A tyrosine on a helix of a bacterial ester cyclase stands out at the site this nanobody covers, with framework and loop side chains gathered around its ring.

Target: MTLKTIATRWIEEIWRPGDLATFFELHAAQFADRSPSDRPADREAYRQSILDLYAAFPDFFTVIDDLVCDEAAGKAAIRWTATGTHQGAFMGIEPTGRVITFHGIEIIRVVEDRIVERWGEWDGLVIYAQLTSSDALR

Starting nanobody: EVQLVESGGRLVRTGGSLRLSCAASGSISSVDMYGWFRQAPGKEREVVALIDRRSGRTWHADFVKGRFTISRDNAKNTVYLQMNSLKPEDTAVYYCAAIGRFGSKIYWGQGTQVTVSS

This is the structural model for those sequences.
């Protein structure tokens, strides 16, 4: 598979509603989440974090805004937009029913058609403001 | 594994000023945002202000805009709330919070009491 194909499959099969059936096919056993986090970096902790997100936003749905591939490094950078309806506890906030917009960037590294590392960032302040205030950031 | 210790709460008169401090320690690199929350007697805890740890961008609740300012000193891992033009309605226990990445975890301090008298 091409690097572009793997990055696209990752967004479409993992970061859209579904049963995560291809999670273990797409992520290497030695996968590490390199994002700063209070969670373990291993594959199972990452899988659980995705399940937790879907518990809060069952309709979480991601589109690719931009995709940049470095074939020599085996890396793809993905700029994305996602939406979700707040239906479970998230960031210490009980369900509000609000539809919110997520934006972020991911960098993944791929070896032998499997993702071995991931770096991801999103704008937590914008999310939190959307969940807690009638005067969200405009 | 983030510990937060607030300080600076005390009795002040209406119109007065006060600066709260919150020292953070432990797994600081996992913190996405810091915040100040407050809880008045018989009320639910409410967000007062937030600051993004990395970028320094801030957000303030409407009821404190123009009066309160959140800031931080990353070298000291310390978050501040400058409170000006205090009103009796600002009387509450003020809590520092550290909000982890991916929205999964919030760490709370034990709170510091602010009392604003007439």
């Amino acid at each position: 598979m091409t690097l572009k194909t793997i990055a696209t499959r990752w967004i479409e099969e993992i970061w859209r509603p579904g049963d995560l059936a291809t999670f273990f096919e797409l992520h290497a056993a030695q996968f590490a989440d390199r994002s700063p986090s209070d969670r373990p970096a291993d594959r199972e902790a990452y899988r659980q974090s995705i399940l937790d997100l879907y518990a809060a936003f069952p309709d979480f749905f991601t589109v690719i805004d931009d995709l940049v591939c470095d074939e020599a490094a085996g890396k793809a950078a993905i700029r994305w937009t996602a939406t979700g309806t707040h239906q479970g506890a998230f960031m210490g906030i009980e369900p509000t029913g609000r539809v919110i917009t997520f934006h972020g960037i991911e960098i993944i590294r791929v070896v032998e058609d499997r993702i071995v590392e991931r770096w991801g960032e999103w704008d937590g302040l914008v999310i939190y403001a959307q969940l807690t205030s009638s005067d969200a950031l405009r | 594994e983030v510990q937060l210790v607030e300080s600076g709460g005390r009795l002040v008169r209406t119109g007065g000023s006060l600066r709260l401090s919150c020292a953070a320690s432990g797994s600081i690199s996992s913190v996405d945002m810091y915040g100040w929350f407050r809880q008045a007697p018989g009320k639910e805890r409410e967000v007062v202000a937030l600051i993004d740890r990395r970028s320094g961008r801030t957000w303030h609740a409407d009821f404190v805009k123009g009066r309160f300012t959140i800031s931080r000193d990353n070298a000291k891992n310390t978050v501040y709330l400058q409170m000006n033009s205090l009103k009796p309605e600002d009387t509450a226990v003020y809590y520092c919070a550290a909000i982890g990445r991916f929205g999964s975890k919030i760490y709370w301090g034990q709170g510091t009491q602010v009392t604003v008298s007439s």

Every structure and outcome here comes from computation rather than experiment. Numbering runs sequentially along each chain, not by an antibody scheme, making that tyrosine Tyr128. Each round mutates the best binder so far, called the incumbent, and only improvements carry forward.

## Round 1: CDR1

D32F gives weaker predicted binding than the incumbent. Binder Asp32 only grazes target Trp122 and Gly124. An aromatic ring might suit those neighbours, but the variant cannot be placed reliably, so the contacts leave the loss unexplained.

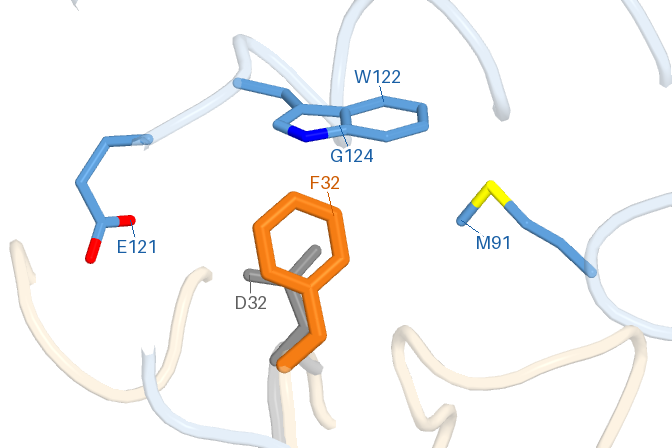
D32F, with the old side chain gray, the new one orange, and target Met91, Glu121, Trp122 and Gly124 blue. Dashes in these pictures mark polar contacts in a single prediction; some don't hold up in repeat predictions, and the text doesn't count them.

## Round 2: CDR2 and CDR3

The R57N+W59Y+R101T+G103I variant is predicted to associate less readily than the incumbent. Binder Arg57 and Arg101 form salt bridges with target Asp123 and Glu121, respectively, while binder Trp59 rests on the helix. Removing charges and shrinking that ring may both matter, but the new pose is uncertain.

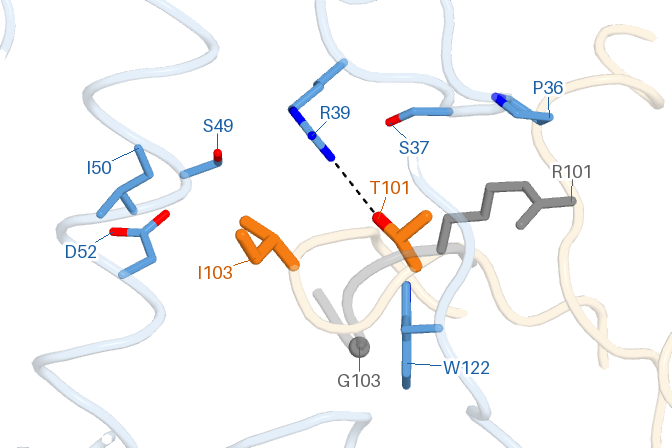
R101T+G103I near target Pro36, Ser37, Arg39 and Trp122.

## Round 3: All three loops

Compared with the incumbent, S30K+R54H+R57L+F102W shows a predicted loss of affinity. It removes the CDR2 arginines paired with target Glu121 and Asp123, and enlarges side chains already touching target Ser37 and Trp122. Lost attraction or crowding could contribute, though no dependable structure emerges.

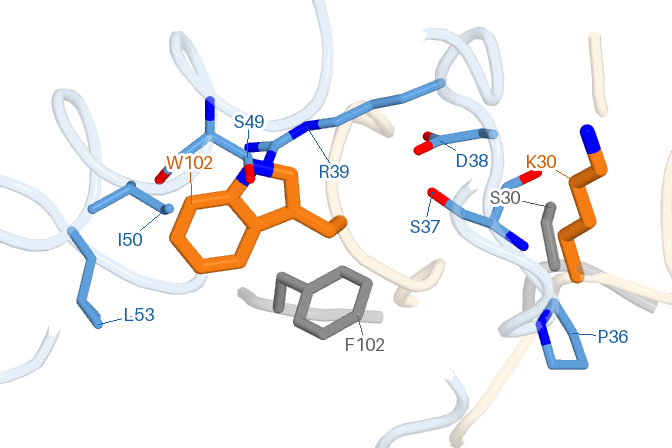
S30K+F102W, overlaid on the earlier pose, with target Ser37, Asp38, Arg39 and Leu53.

## Round 4: All three loops

Judged against the incumbent, D32F+R57S+R101E+I106S has a looser modelled hold. The variant's placement is unresolved, but reversing the charge at binder position 101 could repel its former partner, target Glu121. Serine also offers less nonpolar surface than binder Ile106 presents to target Met91.

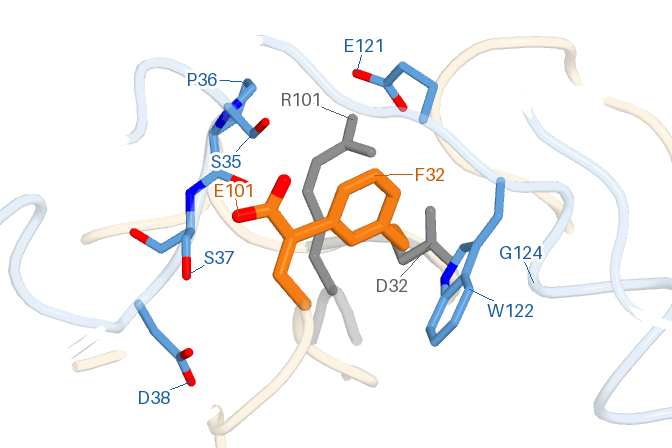
D32F+R101E, overlaid on the earlier pose, with target Pro36, Glu121 and Trp122.

## Round 5: CDR2

The R54N binder is expected to bind less avidly than the incumbent. Shorter, neutral asparagine cannot reproduce the salt bridge from binder Arg54 to target Glu121. That is a plausible cause, although the new geometry is uncertain.

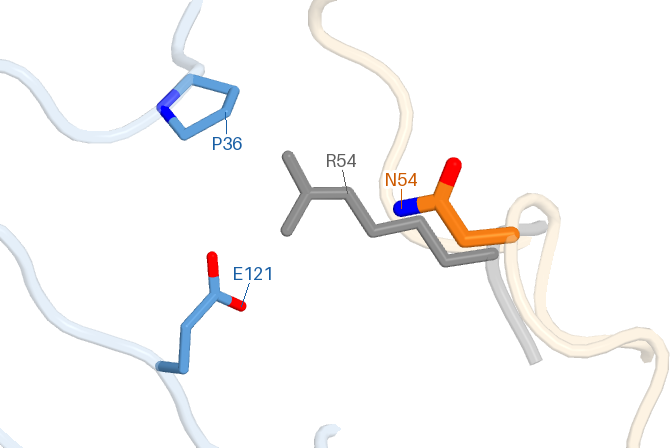
R54N beside target Pro36 and Glu121.

## Round 6: CDR1

With S29G in place, predicted binding stays about level. Binder Ser29 merely brushes target Pro36, and glycine makes no lasting contact, so little seems to be at stake. The incumbent keeps serine.

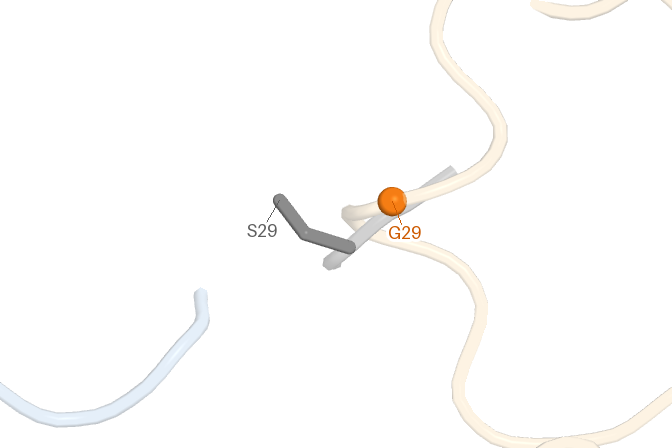
S29G, with no target residue close enough to draw.

## Round 7: CDR3

R101M gives stronger predicted binding than the incumbent and is kept. The binder gives up a salt bridge to target Glu121 and a hydrogen bond to the target's Pro36 backbone. Methionine instead lies against Glu121, and binder Phe102 gains contact with target Gly120. Packing apparently serves this position better than charge.

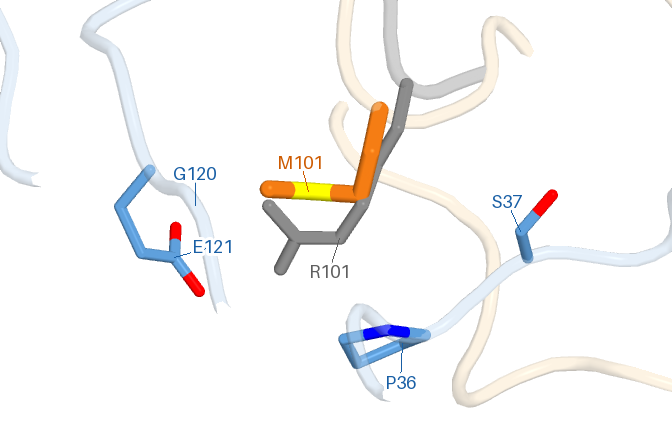
R101M among target Pro36, Ser37, Gly120 and Glu121.

## Round 8: All three loops

S30T+L50F+G103T+Y107N is predicted to associate far less readily than the incumbent. Binder Leu50 sits against target Leu125 and Tyr128, where phenylalanine may crowd. Hydrogen bonds from binder Gly103 to the target's Met91 backbone and from binder Tyr107 to target Asp38 are also at risk. No trustworthy pose separates these possibilities.

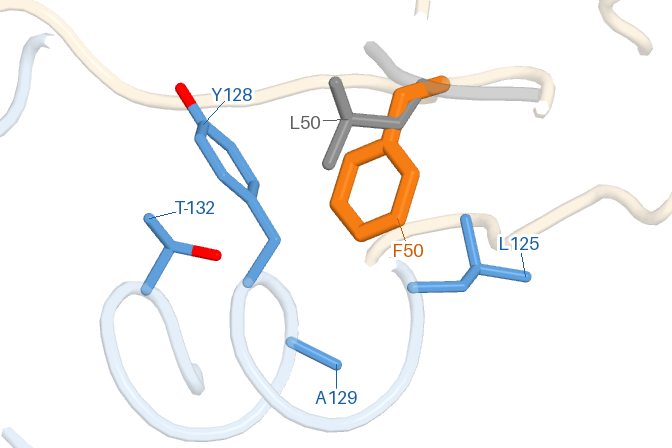
L50F facing target Leu125, Tyr128, Ala129 and Thr132.

## Round 9: CDR2 and CDR3

Compared with the incumbent, R57Y+W59I+M101D+F102R shows a large predicted loss of affinity. Aspartate brings negative charge to a position facing target Glu121, while arginine replaces a ring touching target Arg118 and Trp122. Both could meet like charges, though the variant's arrangement is unclear.

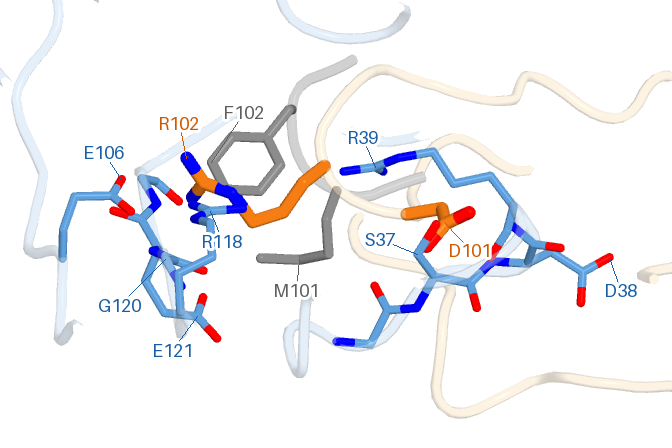
M101D+F102R, overlaid on the earlier pose, with target Arg118, Gly120, Glu121 and Trp122.

## Round 10: All three loops

Judged against the incumbent, I28V+M33L+R57S+I106G has a far looser modelled hold. The CDR1 swaps are conservative, whereas the others remove side chains that pair with target Asp123 and cover target Met91. Those removals are plausible causes, with no reliable structure to confirm them.

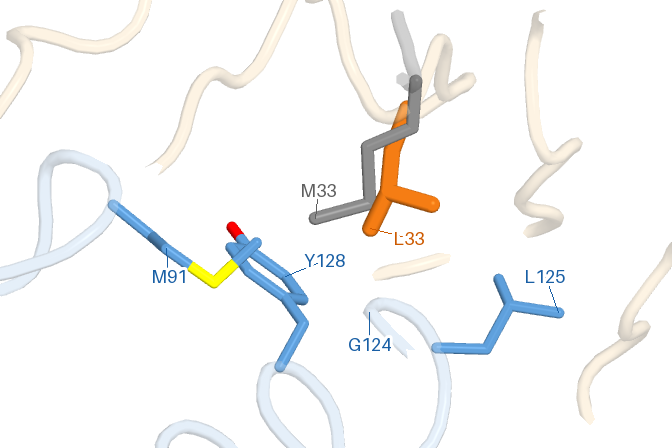
M33L near target Met91, Gly124, Leu125 and Tyr128.

## Round 11: CDR1 and CDR3

The M33L+G100L+M101V+K105E binder is expected to bind more avidly than the incumbent, and replaces it. In a shifted pose, binder Leu33 retains methionine's contacts with target Gly124, Leu125 and Tyr128. Binder Leu100 reaches target Ser37 and Asp38, where glycine had no steady contact, and binder Val101 leaves target Glu121 for Phe90, Gly124 and Ile127. Binder Glu105 only skims target Asp38. Added nonpolar packing may explain the gain, but credit belongs to the set.

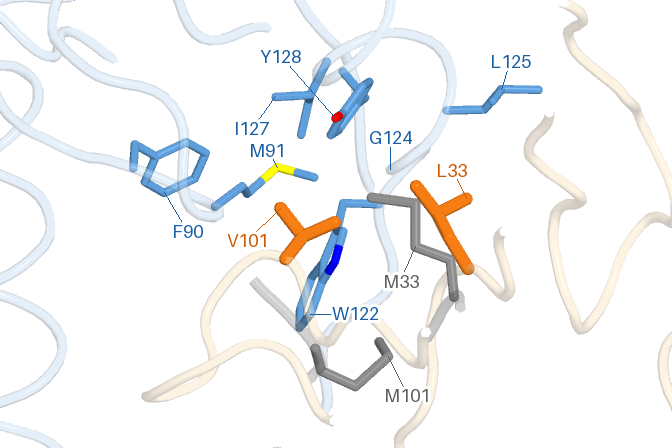
M33L+M101V with target Phe90, Gly124, Leu125, Ile127 and Tyr128.

## Round 12: All three loops

With L33G+W59Y+F102M+G103F in place, predicted binding falls sharply. Binder Gly33 surrenders most of leucine's helix contact. Binder Phe102 nestles among target residues including Leu53, Phe90 and Trp122, whereas methionine just grazes target Arg39. The pose moves, and new contacts from binder Tyr59 and Phe103 apparently cannot compensate.

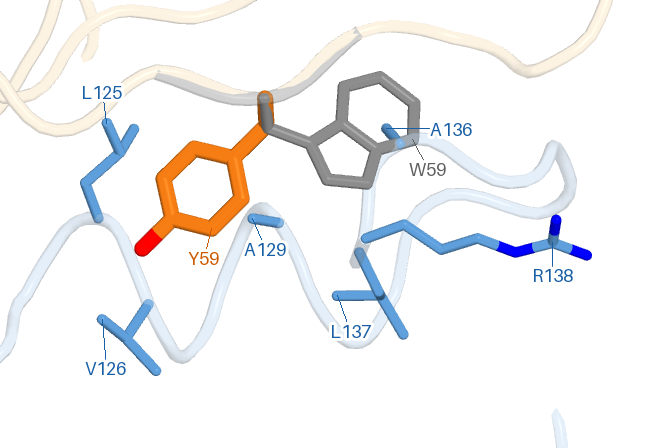
W59Y, with the old binder overlaid on the new pose, near target Leu125, Ala129 and Leu137.

## Round 13: CDR3

S104E gives far weaker predicted binding than the incumbent. Binder Ser104 hydrogen-bonds to target Asp38, while glutamate loses that bonding and lands near target Asp52. Trading a polar partnership for repulsion between acids probably explains the drop.

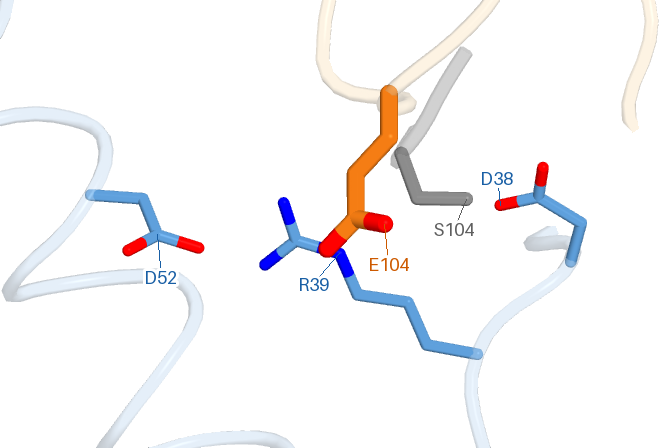
S104E beside target Asp38, Arg39 and Asp52.

## Round 14: CDR3

The G103A variant is predicted to associate far less readily than the incumbent. Binder Gly103 lightly touches the target loop from Ser37 to Arg39. A methyl group might disturb this CDR3 conformation, but the new pose is uncertain and such faint contacts explain little.

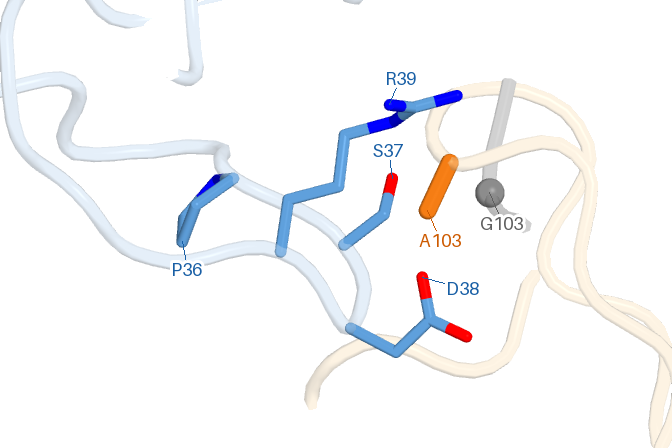
G103A, overlaid on the earlier pose, along target Pro36 to Arg39.

## Round 15: All three loops

Compared with the incumbent, D32N+R54S+I99R+S104T shows a large predicted loss of affinity. It puts a charge where binder Ile99 meets target Tyr128, removes the arginine paired with target Glu121, and alters hydrogen-bond partners of target Trp122 and Asp38. Any could matter, and no clear binding geometry emerges.

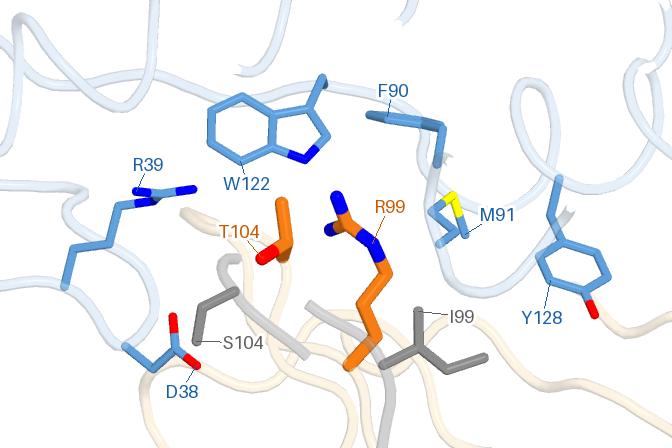
I99R+S104T, overlaid on the earlier pose, with target Asp38, Met91, Trp122 and Tyr128.

## Round 16: CDR1 and CDR3

Judged against the incumbent, D32F+G103A+S104E+I106S has a far firmer modelled hold, and is kept. The pose shifts. Binder Phe32 exchanges aspartate's hydrogen bond to target Trp122 for packing against Met91, Trp122 and Gly124, a surface suited to a ring. Binder Ala103 gains a backbone hydrogen bond with target Asp38. Binder Glu104 gives up serine's bonding to that aspartate and only brushes target Gly92, while binder Ser106 retains little contact with target Met91.

D32F, G103A and S104E each lose when tried alone in earlier rounds. Their success alongside I106S suggests that a mutation's value depends on its neighbours and the pose.

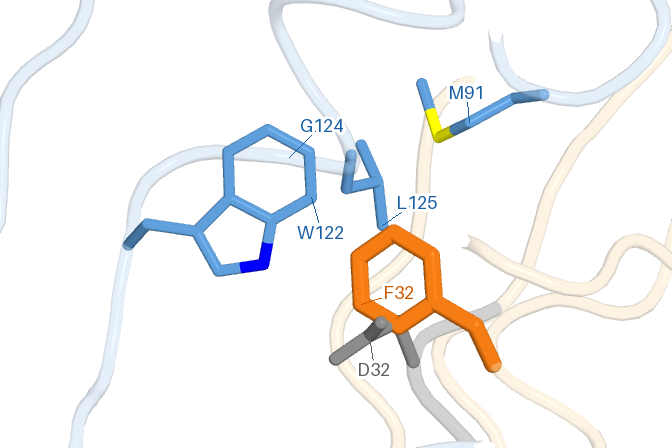
D32F among target Met91, Trp122, Gly124 and Leu125.

## Round 17: CDR3

The V101L binder is expected to bind far less avidly than the incumbent. Binder Val101 touches target Ser37 and Trp122 and has a backbone hydrogen bond with Asp38. Leucine keeps the Trp122 contact but bonds to the target's Met91 backbone instead. Binder Phe32, Leu100 and Phe102 all lose some packing, so the longer side chain seems to disrupt the fit despite new polar contacts elsewhere.

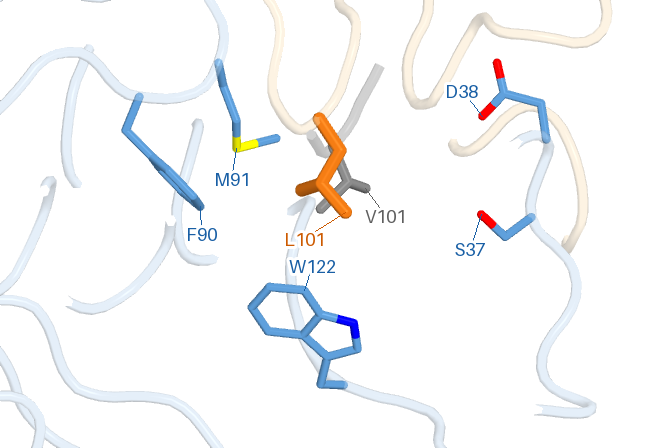
V101L with target Ser37, Asp38, Met91 and Trp122.

## What the target favors

The best design comes from round 16, with far better predicted binding than the start. It carries D32F+M33L+G100L+R101V+G103A+S104E+K105E+I106S.

Final nanobody: EVQLVESGGRLVRTGGSLRLSCAASGSISSVFLYGWFRQAPGKEREVVALIDRRSGRTWHADFVKGRFTISRDNAKNTVYLQMNSLKPEDTAVYYCAAILVFAEESYWGQGTQVTVSS

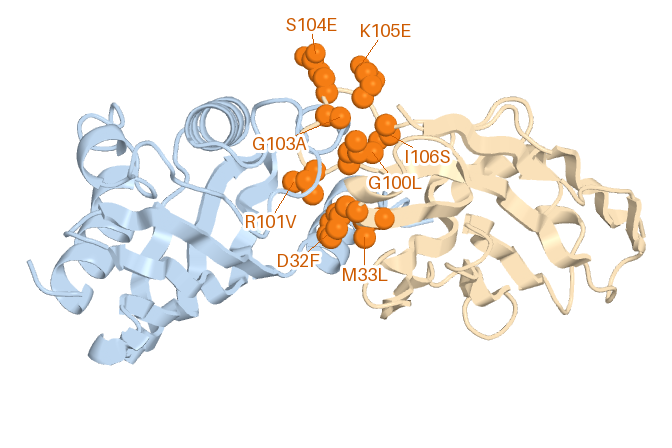
The final complex, with the target pale blue, the binder pale orange and side chains that differ from the start as orange spheres.

The predictions favor nonpolar cover for the target helix. Binder Leu33, Phe37, Leu50 and Ile99 surround target Tyr128, while binder Val47, Arg57 and Trp59 extend the contact across target Leu125 to Ser133. Every variant replacing binder Arg57 loses, though none changes it alone.

In the final pose, they also favor an aromatic ring at binder position 32, against target Met91 and Trp122, and a hydrophobic CDR3 stretch along target Ser37 to Arg39. That stretch has leucine at 100, compact valine at 101, phenylalanine at 102 and small alanine at 103, with backbone hydrogen bonds to target Asp38.

They disfavor lengthening binder Val101 to leucine and placing an acid near target Asp52. Combinations that strip side chains from the helix interface or put charges in place of its packing residues also fare poorly. Because CDR3 preferences appear to change with the pose, mutations there are best judged together.